Mutations at the interface between an antibody Fv and a Rieske domain

A loop histidine, touched by both antibody chains, marks the site addressed here on a Rieske domain-containing protein from Chloroflexota. The site also includes a second histidine, several acidic residues and a nonpolar stretch of proline, valine and leucine.

Target sequence, possibly one domain of the full protein: MPFVKLGKVSDIPEGSGKMYEIEDRWISVFKVNGELKAIDDICSHAEAYLHEGELENYEIECNAHGARFDLRTGKVCSGPAVLPIDTFPVRIQKGSFEVDI

Starting Fv, comprising the heavy-chain and light-chain variable domains: VH: QITLKESGPTLVKPTQTLTLTCTVSGFSLTRSFVHWIRQPPGKALEWLGVILYNGKKLYNAAFMSRLTITKDNSKNQVVLTMNNMDPVDTATYYCARYVYGYGSSFYWGQGTLVTVSS VL: DIQMTQSPSSLSASVGDRVTITCKASQDISKFLAWYQQKPGKAPKLLIYDASNRATGVPDRFSGSGYGTDFTFTISSLQPEDIATYFCQQNLYYPKTFGQGTKLEIK

All structures and effects on binding described here are computed predictions, not measurements. Residues are numbered sequentially along each chain, not by an antibody scheme. Antibody residues are marked heavy-chain or light-chain, and each variant is made from, and compared with, the best design so far.

Heavy-chain R31K, in CDR-H1, gives a better predicted binder than the starting design. The arginine forms a salt bridge with target Glu21 and rests against target Trp26 and Ile42. Lysine gives up the Ile42 contact but keeps the others and adds a salt bridge to target Asp24. Its shorter side chain may place the positive charge where both carboxylates can share it. The mutation is carried forward.

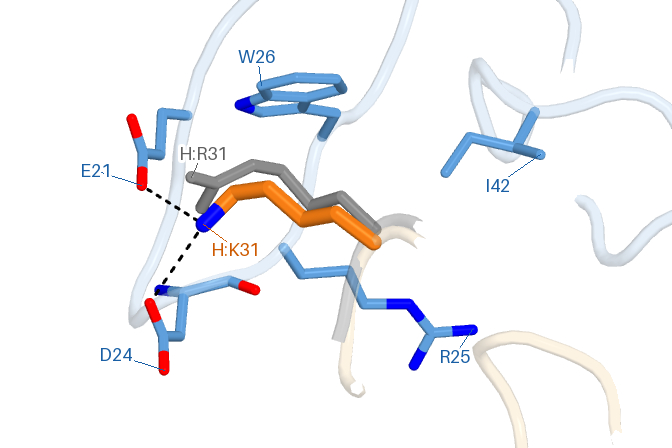
Heavy-chain R31K beside target Glu21, Asp24, Trp26 and Ile42, with the old side chain in gray, the new one in orange and target residues in blue. Only one of the repeated predictions is pictured each time, with dashes for its possible hydrogen bonds; the discussion ignores those that don't recur across predictions.

Heavy-chain L58Y/R97T is predicted to be neutral. In CDR-H2, tyrosine lies against target Val82 and Leu83 as leucine did. In CDR-H3, threonine hardly reaches target Glu47, so the arginine's salt bridge disappears. Other contacts shift: heavy-chain Tyr100 loses its backbone hydrogen bond with Glu47, while heavy-chain Leu52 meets Leu83 and heavy-chain Asn54 hydrogen-bonds to target Asp40. Gains may offset losses, and neither mutation is kept.

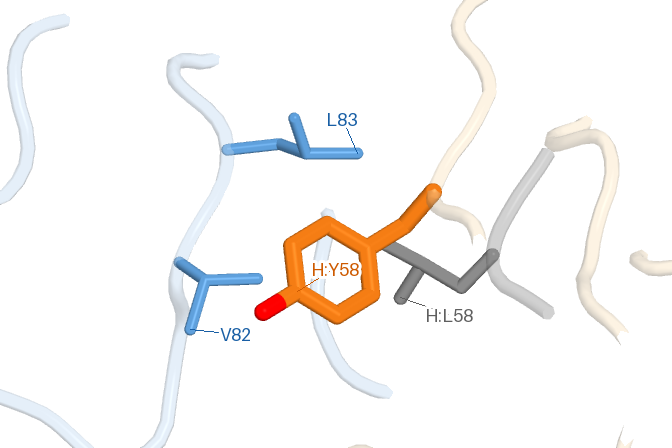
Heavy-chain L58Y with target Val82 and Leu83.

With light-chain Y94V, in CDR-L3, the modelled interaction gets weaker. Tyrosine lies against target His45 and hydrogen-bonds to its backbone, whereas valine makes no lasting contact, probably because it is too short. The backbone hydrogen bond from light-chain Asn91 to target His65 also goes. Tyrosine stays.

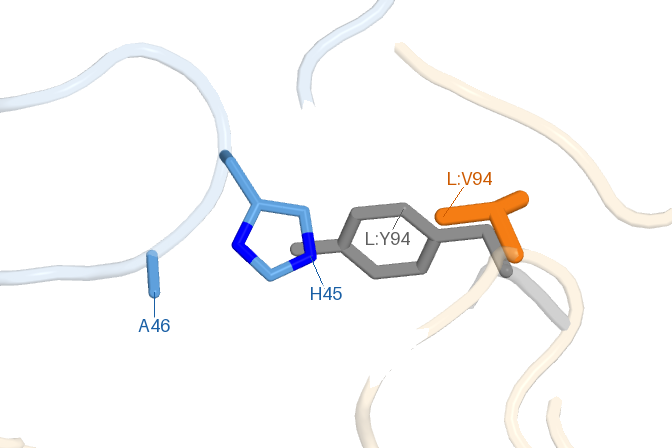
Light-chain Y94V with target His45 and Ala46.

Heavy-chain K56Y, in CDR-H2, ranks higher. The lysine's salt bridge with target Asp86 becomes a hydrogen bond, and the ring settles against target Pro84. Heavy-chain Leu52 gains contact with target Leu83, although heavy-chain Phe33 leaves target Ile42 and backbone hydrogen bonds to target Glu47 and His65 are lost. Tyrosine plausibly suits this loop because it can cover nonpolar surface while still engaging the carboxylate. It joins R31K in the best design so far.

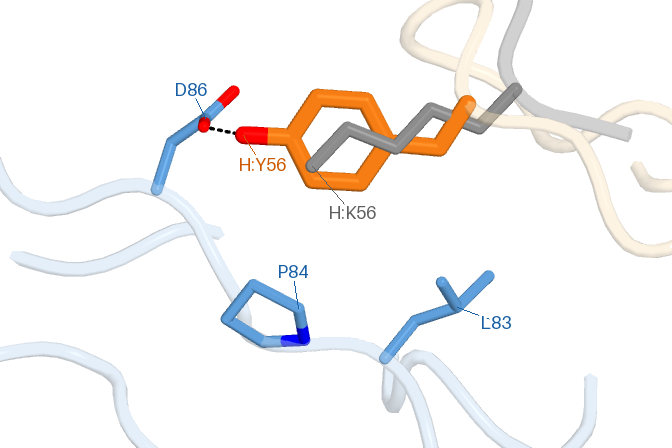
Heavy-chain K56Y with target Leu83, Pro84 and Asp86.

The variant heavy-chain R97H/light-chain Y94L is a far poorer predicted binder. Histidine offers target Glu47 a hydrogen bond in place of the arginine's salt bridge and packing, and leucine fails to hold target His45. Light-chain Asn91 regains its backbone hydrogen bond to target His65. The Y94V result suggests that losing the tyrosine contributes, but the two effects cannot be separated. Both mutations are dropped.

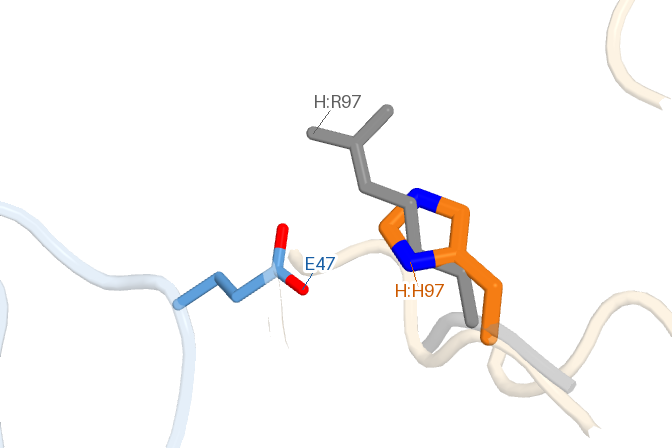
Heavy-chain R97H with target Glu47.

Heavy-chain S32H/F33K, in CDR-H1, scores far below the best design so far. The serine only grazes target Glu47, but the phenylalanine spreads over target Ser44, His45, Ala46 and Glu47, and its backbone hydrogen-bonds to Glu47. The variant cannot be placed reliably on the target, so its contacts are unknown. Exchanging a broadly packed ring for a flexible, charged chain is a likely cause, though the larger histidine may also matter. The pair is discarded.

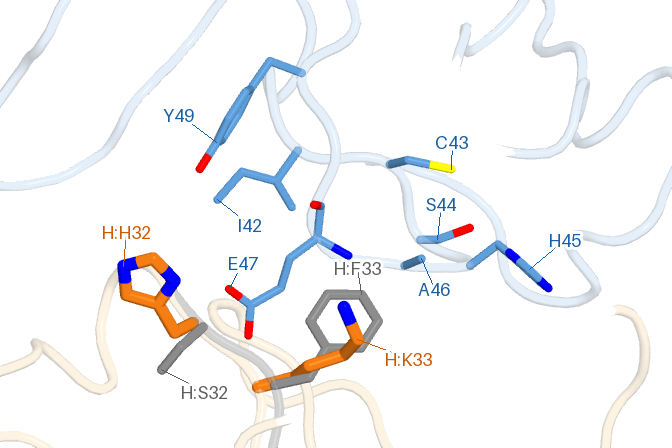
Heavy-chain S32H/F33K, laid onto the earlier design's pose, with target Ile42 through Glu47 and Tyr49.

Heavy-chain L52V/L58I, in CDR-H2, ranks much lower. Heavy-chain Leu52 touches target Ser44 and Leu83, and heavy-chain Leu58 touches target Val82, whereas neither replacement maintains contact. Valine and isoleucine are also hydrophobic but branch closer to the backbone, which suggests that reach and shape matter at one or both positions. The leucines remain.

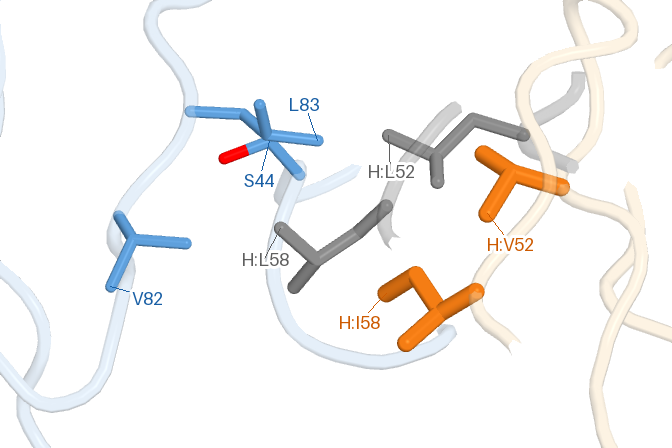
Heavy-chain L52V/L58I with target Ser44, Val82 and Leu83.

Heavy-chain Y53F/light-chain L92Y is predicted to be beneficial. In CDR-H2, phenylalanine still lies against target Asp40 and Ile42, without the tyrosine's hydrogen bonds to them. In CDR-L3, the new tyrosine preserves the leucine's backbone hydrogen bond to target His45 and its packing against target His65 and Pro80. Heavy-chain Lys31 and Phe33 now reach Ile42, while heavy-chain Thr30 loses its hydrogen bond to the backbone of target Asp24. The gain could reflect closer packing around Ile42 or a broader surface against His65 and Pro80, so neither mutation can be credited alone. Both are carried forward.

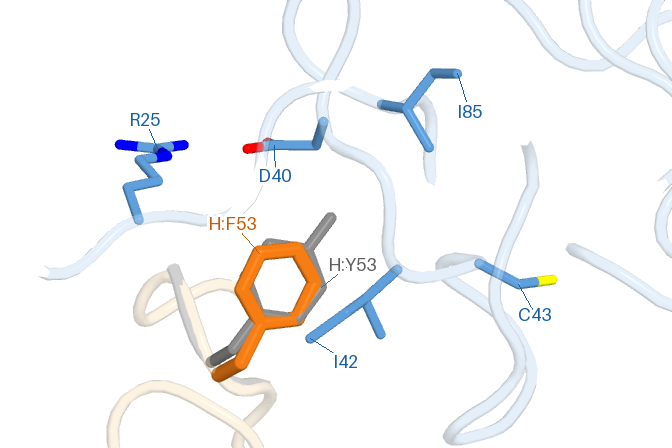
Heavy-chain Y53F with target Arg25, Asp40, Ile42, Cys43 and Ile85.

Heavy-chain Y98H, in CDR-H3, yields a poorer predicted binder and is set aside. Either side chain merely brushes target Glu47. Heavy-chain Lys31 loses contact with target Ile42, but the contacts at the mutated position do not explain the decline.

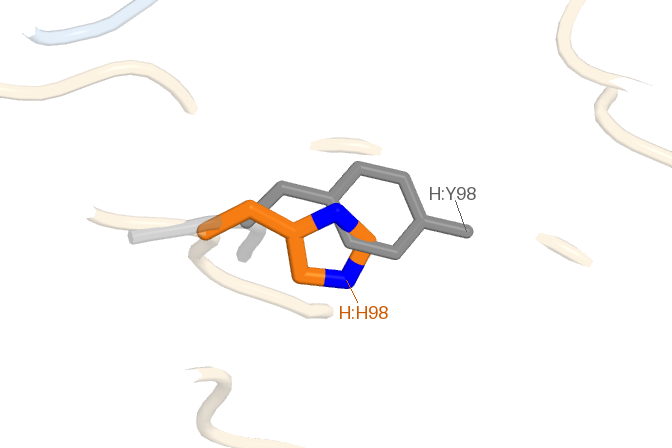
Heavy-chain Y98H, with no target residue close enough to be drawn.

Light-chain Y92F leaves the modelled interaction about the same. Phenylalanine keeps the backbone hydrogen bond to target His45 and the packing against target His65 and Pro80, implying that the hydroxyl adds little here. The best design so far retains tyrosine.

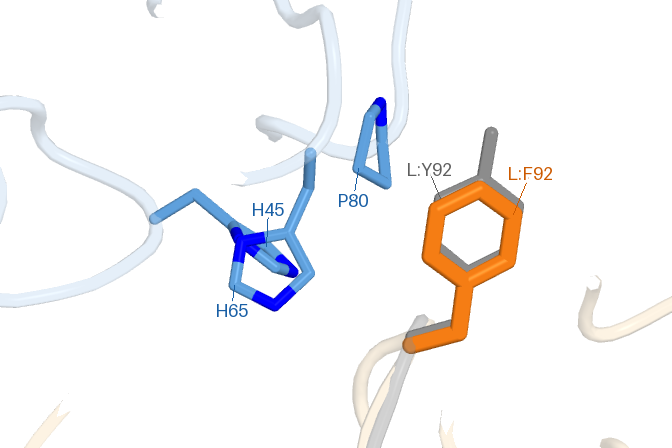
Light-chain Y92F with target His45, His65 and Pro80.

Heavy-chain L58N is predicted to be deleterious. Leucine covers target Val82 and Leu83, which asparagine scarcely touches, and heavy-chain Lys31 again leaves target Ile42. A polar amide seems a poor partner for these aliphatic side chains, and leucine is kept.

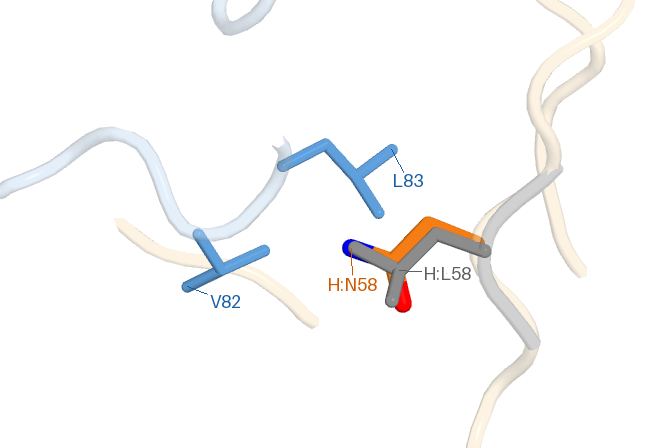
Heavy-chain L58N with target Val82 and Leu83.

Light-chain Y94K scores below the best design so far. Lysine preserves the hydrogen bond to the backbone of target His45 and adds one to its side chain, but the ring's packing is gone, as is the contact of heavy-chain Lys31 with target Ile42. Taken with the valine and leucine variants, this suggests that neither hydrogen bonding nor an aliphatic side chain substitutes for a ring against His45. Tyrosine again stays.

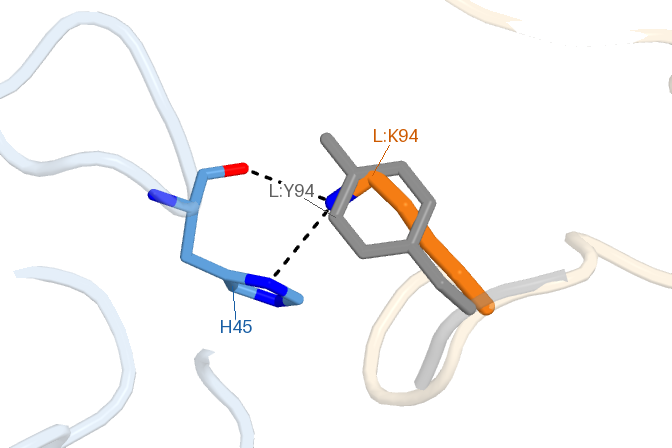
Light-chain Y94K with target His45.

Heavy-chain T30R, in CDR-H1, ranks about level and is not adopted. Both side chains lie against target Asp24, with a salt bridge replacing the threonine's hydrogen bond, while heavy-chain Lys31 loses contact with target Ile42. That lysine already pairs with Asp24, so another positive charge may have little to add.

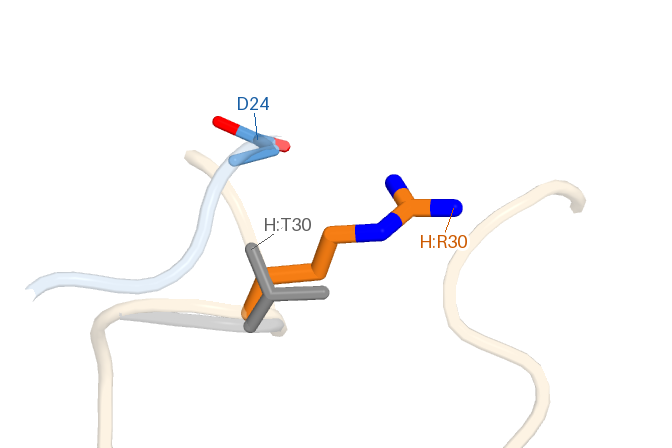
Heavy-chain T30R with target Asp24.

For heavy-chain K57Q, in CDR-H2, the predicted effect is neutral. Lysine and glutamine alike only skim target Leu83, consistent with a peripheral position where charge matters little. Lysine is retained.

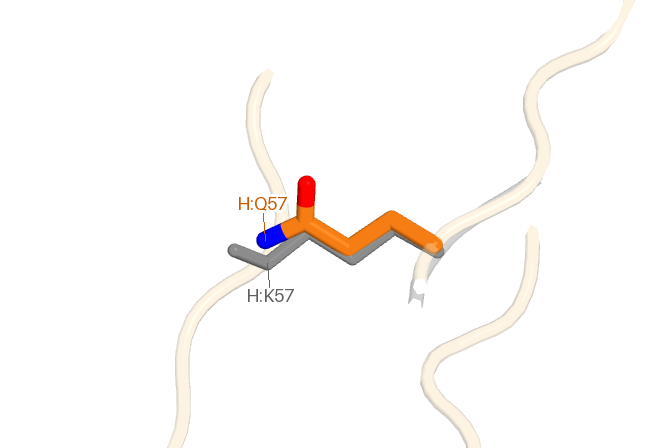
Heavy-chain K57Q, with no target residue close enough to be drawn.

Heavy-chain S32A/Y56L weakens the modelled interaction. Alanine, like serine, hardly meets target Glu47. Leucine keeps the contact that the tyrosine now makes with target Leu83 but cannot hydrogen-bond to target Asp86. Elsewhere, heavy-chain Thr30 and Tyr100 gain contacts with target Asp24 and Glu47, respectively, while heavy-chain Lys31 and Leu52 lose theirs with target Ile42 and Leu83. The missing bond to Asp86 is a plausible cause, although the variant does not isolate it. Neither mutation is kept.

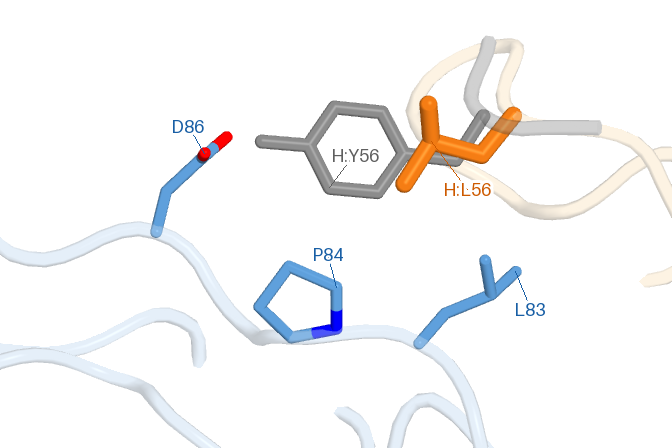
Heavy-chain Y56L with target Leu83, Pro84 and Asp86.

Heavy-chain L58Y/R97N ranks lower and is not carried forward. Tyrosine again covers target Val82 and Leu83, while asparagine replaces the arginine's packing and salt bridge at target Glu47 with a hydrogen bond. The lost charge pair may contribute, but L58Y/R97T also removed it and was neutral in an earlier background, so its value seems to depend on the replacement and its surroundings.

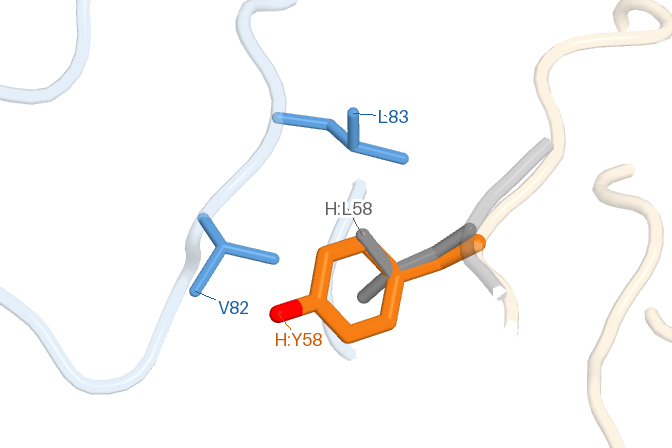
Heavy-chain L58Y with target Val82 and Leu83.

The best design overall combines heavy-chain R31K/Y53F/K56Y with light-chain L92Y. It is a far better predicted binder than the starting Fv, and its interface is modelled with confidence.

Final sequence: VH: QITLKESGPTLVKPTQTLTLTCTVSGFSLTKSFVHWIRQPPGKALEWLGVILFNGYKLYNAAFMSRLTITKDNSKNQVVLTMNNMDPVDTATYYCARYVYGYGSSFYWGQGTLVTVSS VL: DIQMTQSPSSLSASVGDRVTITCKASQDISKFLAWYQQKPGKAPKLLIYDASNRATGVPDRFSGSGYGTDFTFTISSLQPEDIATYFCQQNYYYPKTFGQGTKLEIK

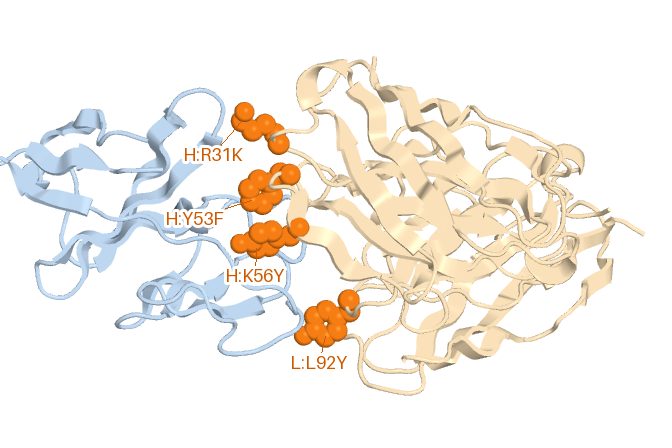
The whole final complex, with the target in pale blue, the antibody in pale orange and side chains that differ from the start as orange spheres.

Around the target's histidines, the predictions favor aromatic side chains: heavy-chain Phe33 across target Ile42 and the Ser44 to Glu47 loop, light-chain Tyr94 against target His45, and tyrosine or phenylalanine at light-chain position 92 against target His65 and Pro80. Nonpolar packing continues with heavy-chain Phe53 on target Asp40 and Ile42, and with heavy-chain Leu52 and Leu58 along the stretch holding target Val82 and Leu83. Among the acidic residues, target Glu21 and Asp24 are served by heavy-chain Lys31, target Asp86 by heavy-chain Tyr56, which both packs and hydrogen-bonds, and target Glu47, less certainly, by heavy-chain Arg97.

The predictions disfavor removing the ring at light-chain position 94, a small polar residue at heavy-chain position 58, and histidine at heavy-chain position 98. Paired mutations also caution against a charge at heavy-chain position 33, beta-branched residues at heavy-chain positions 52 and 58, and leucine at heavy-chain position 56. An extra salt bridge or hydrogen bond does not by itself ensure a stronger modelled interaction, and the favored designs make their polar contacts while staying closely packed against the target's loops.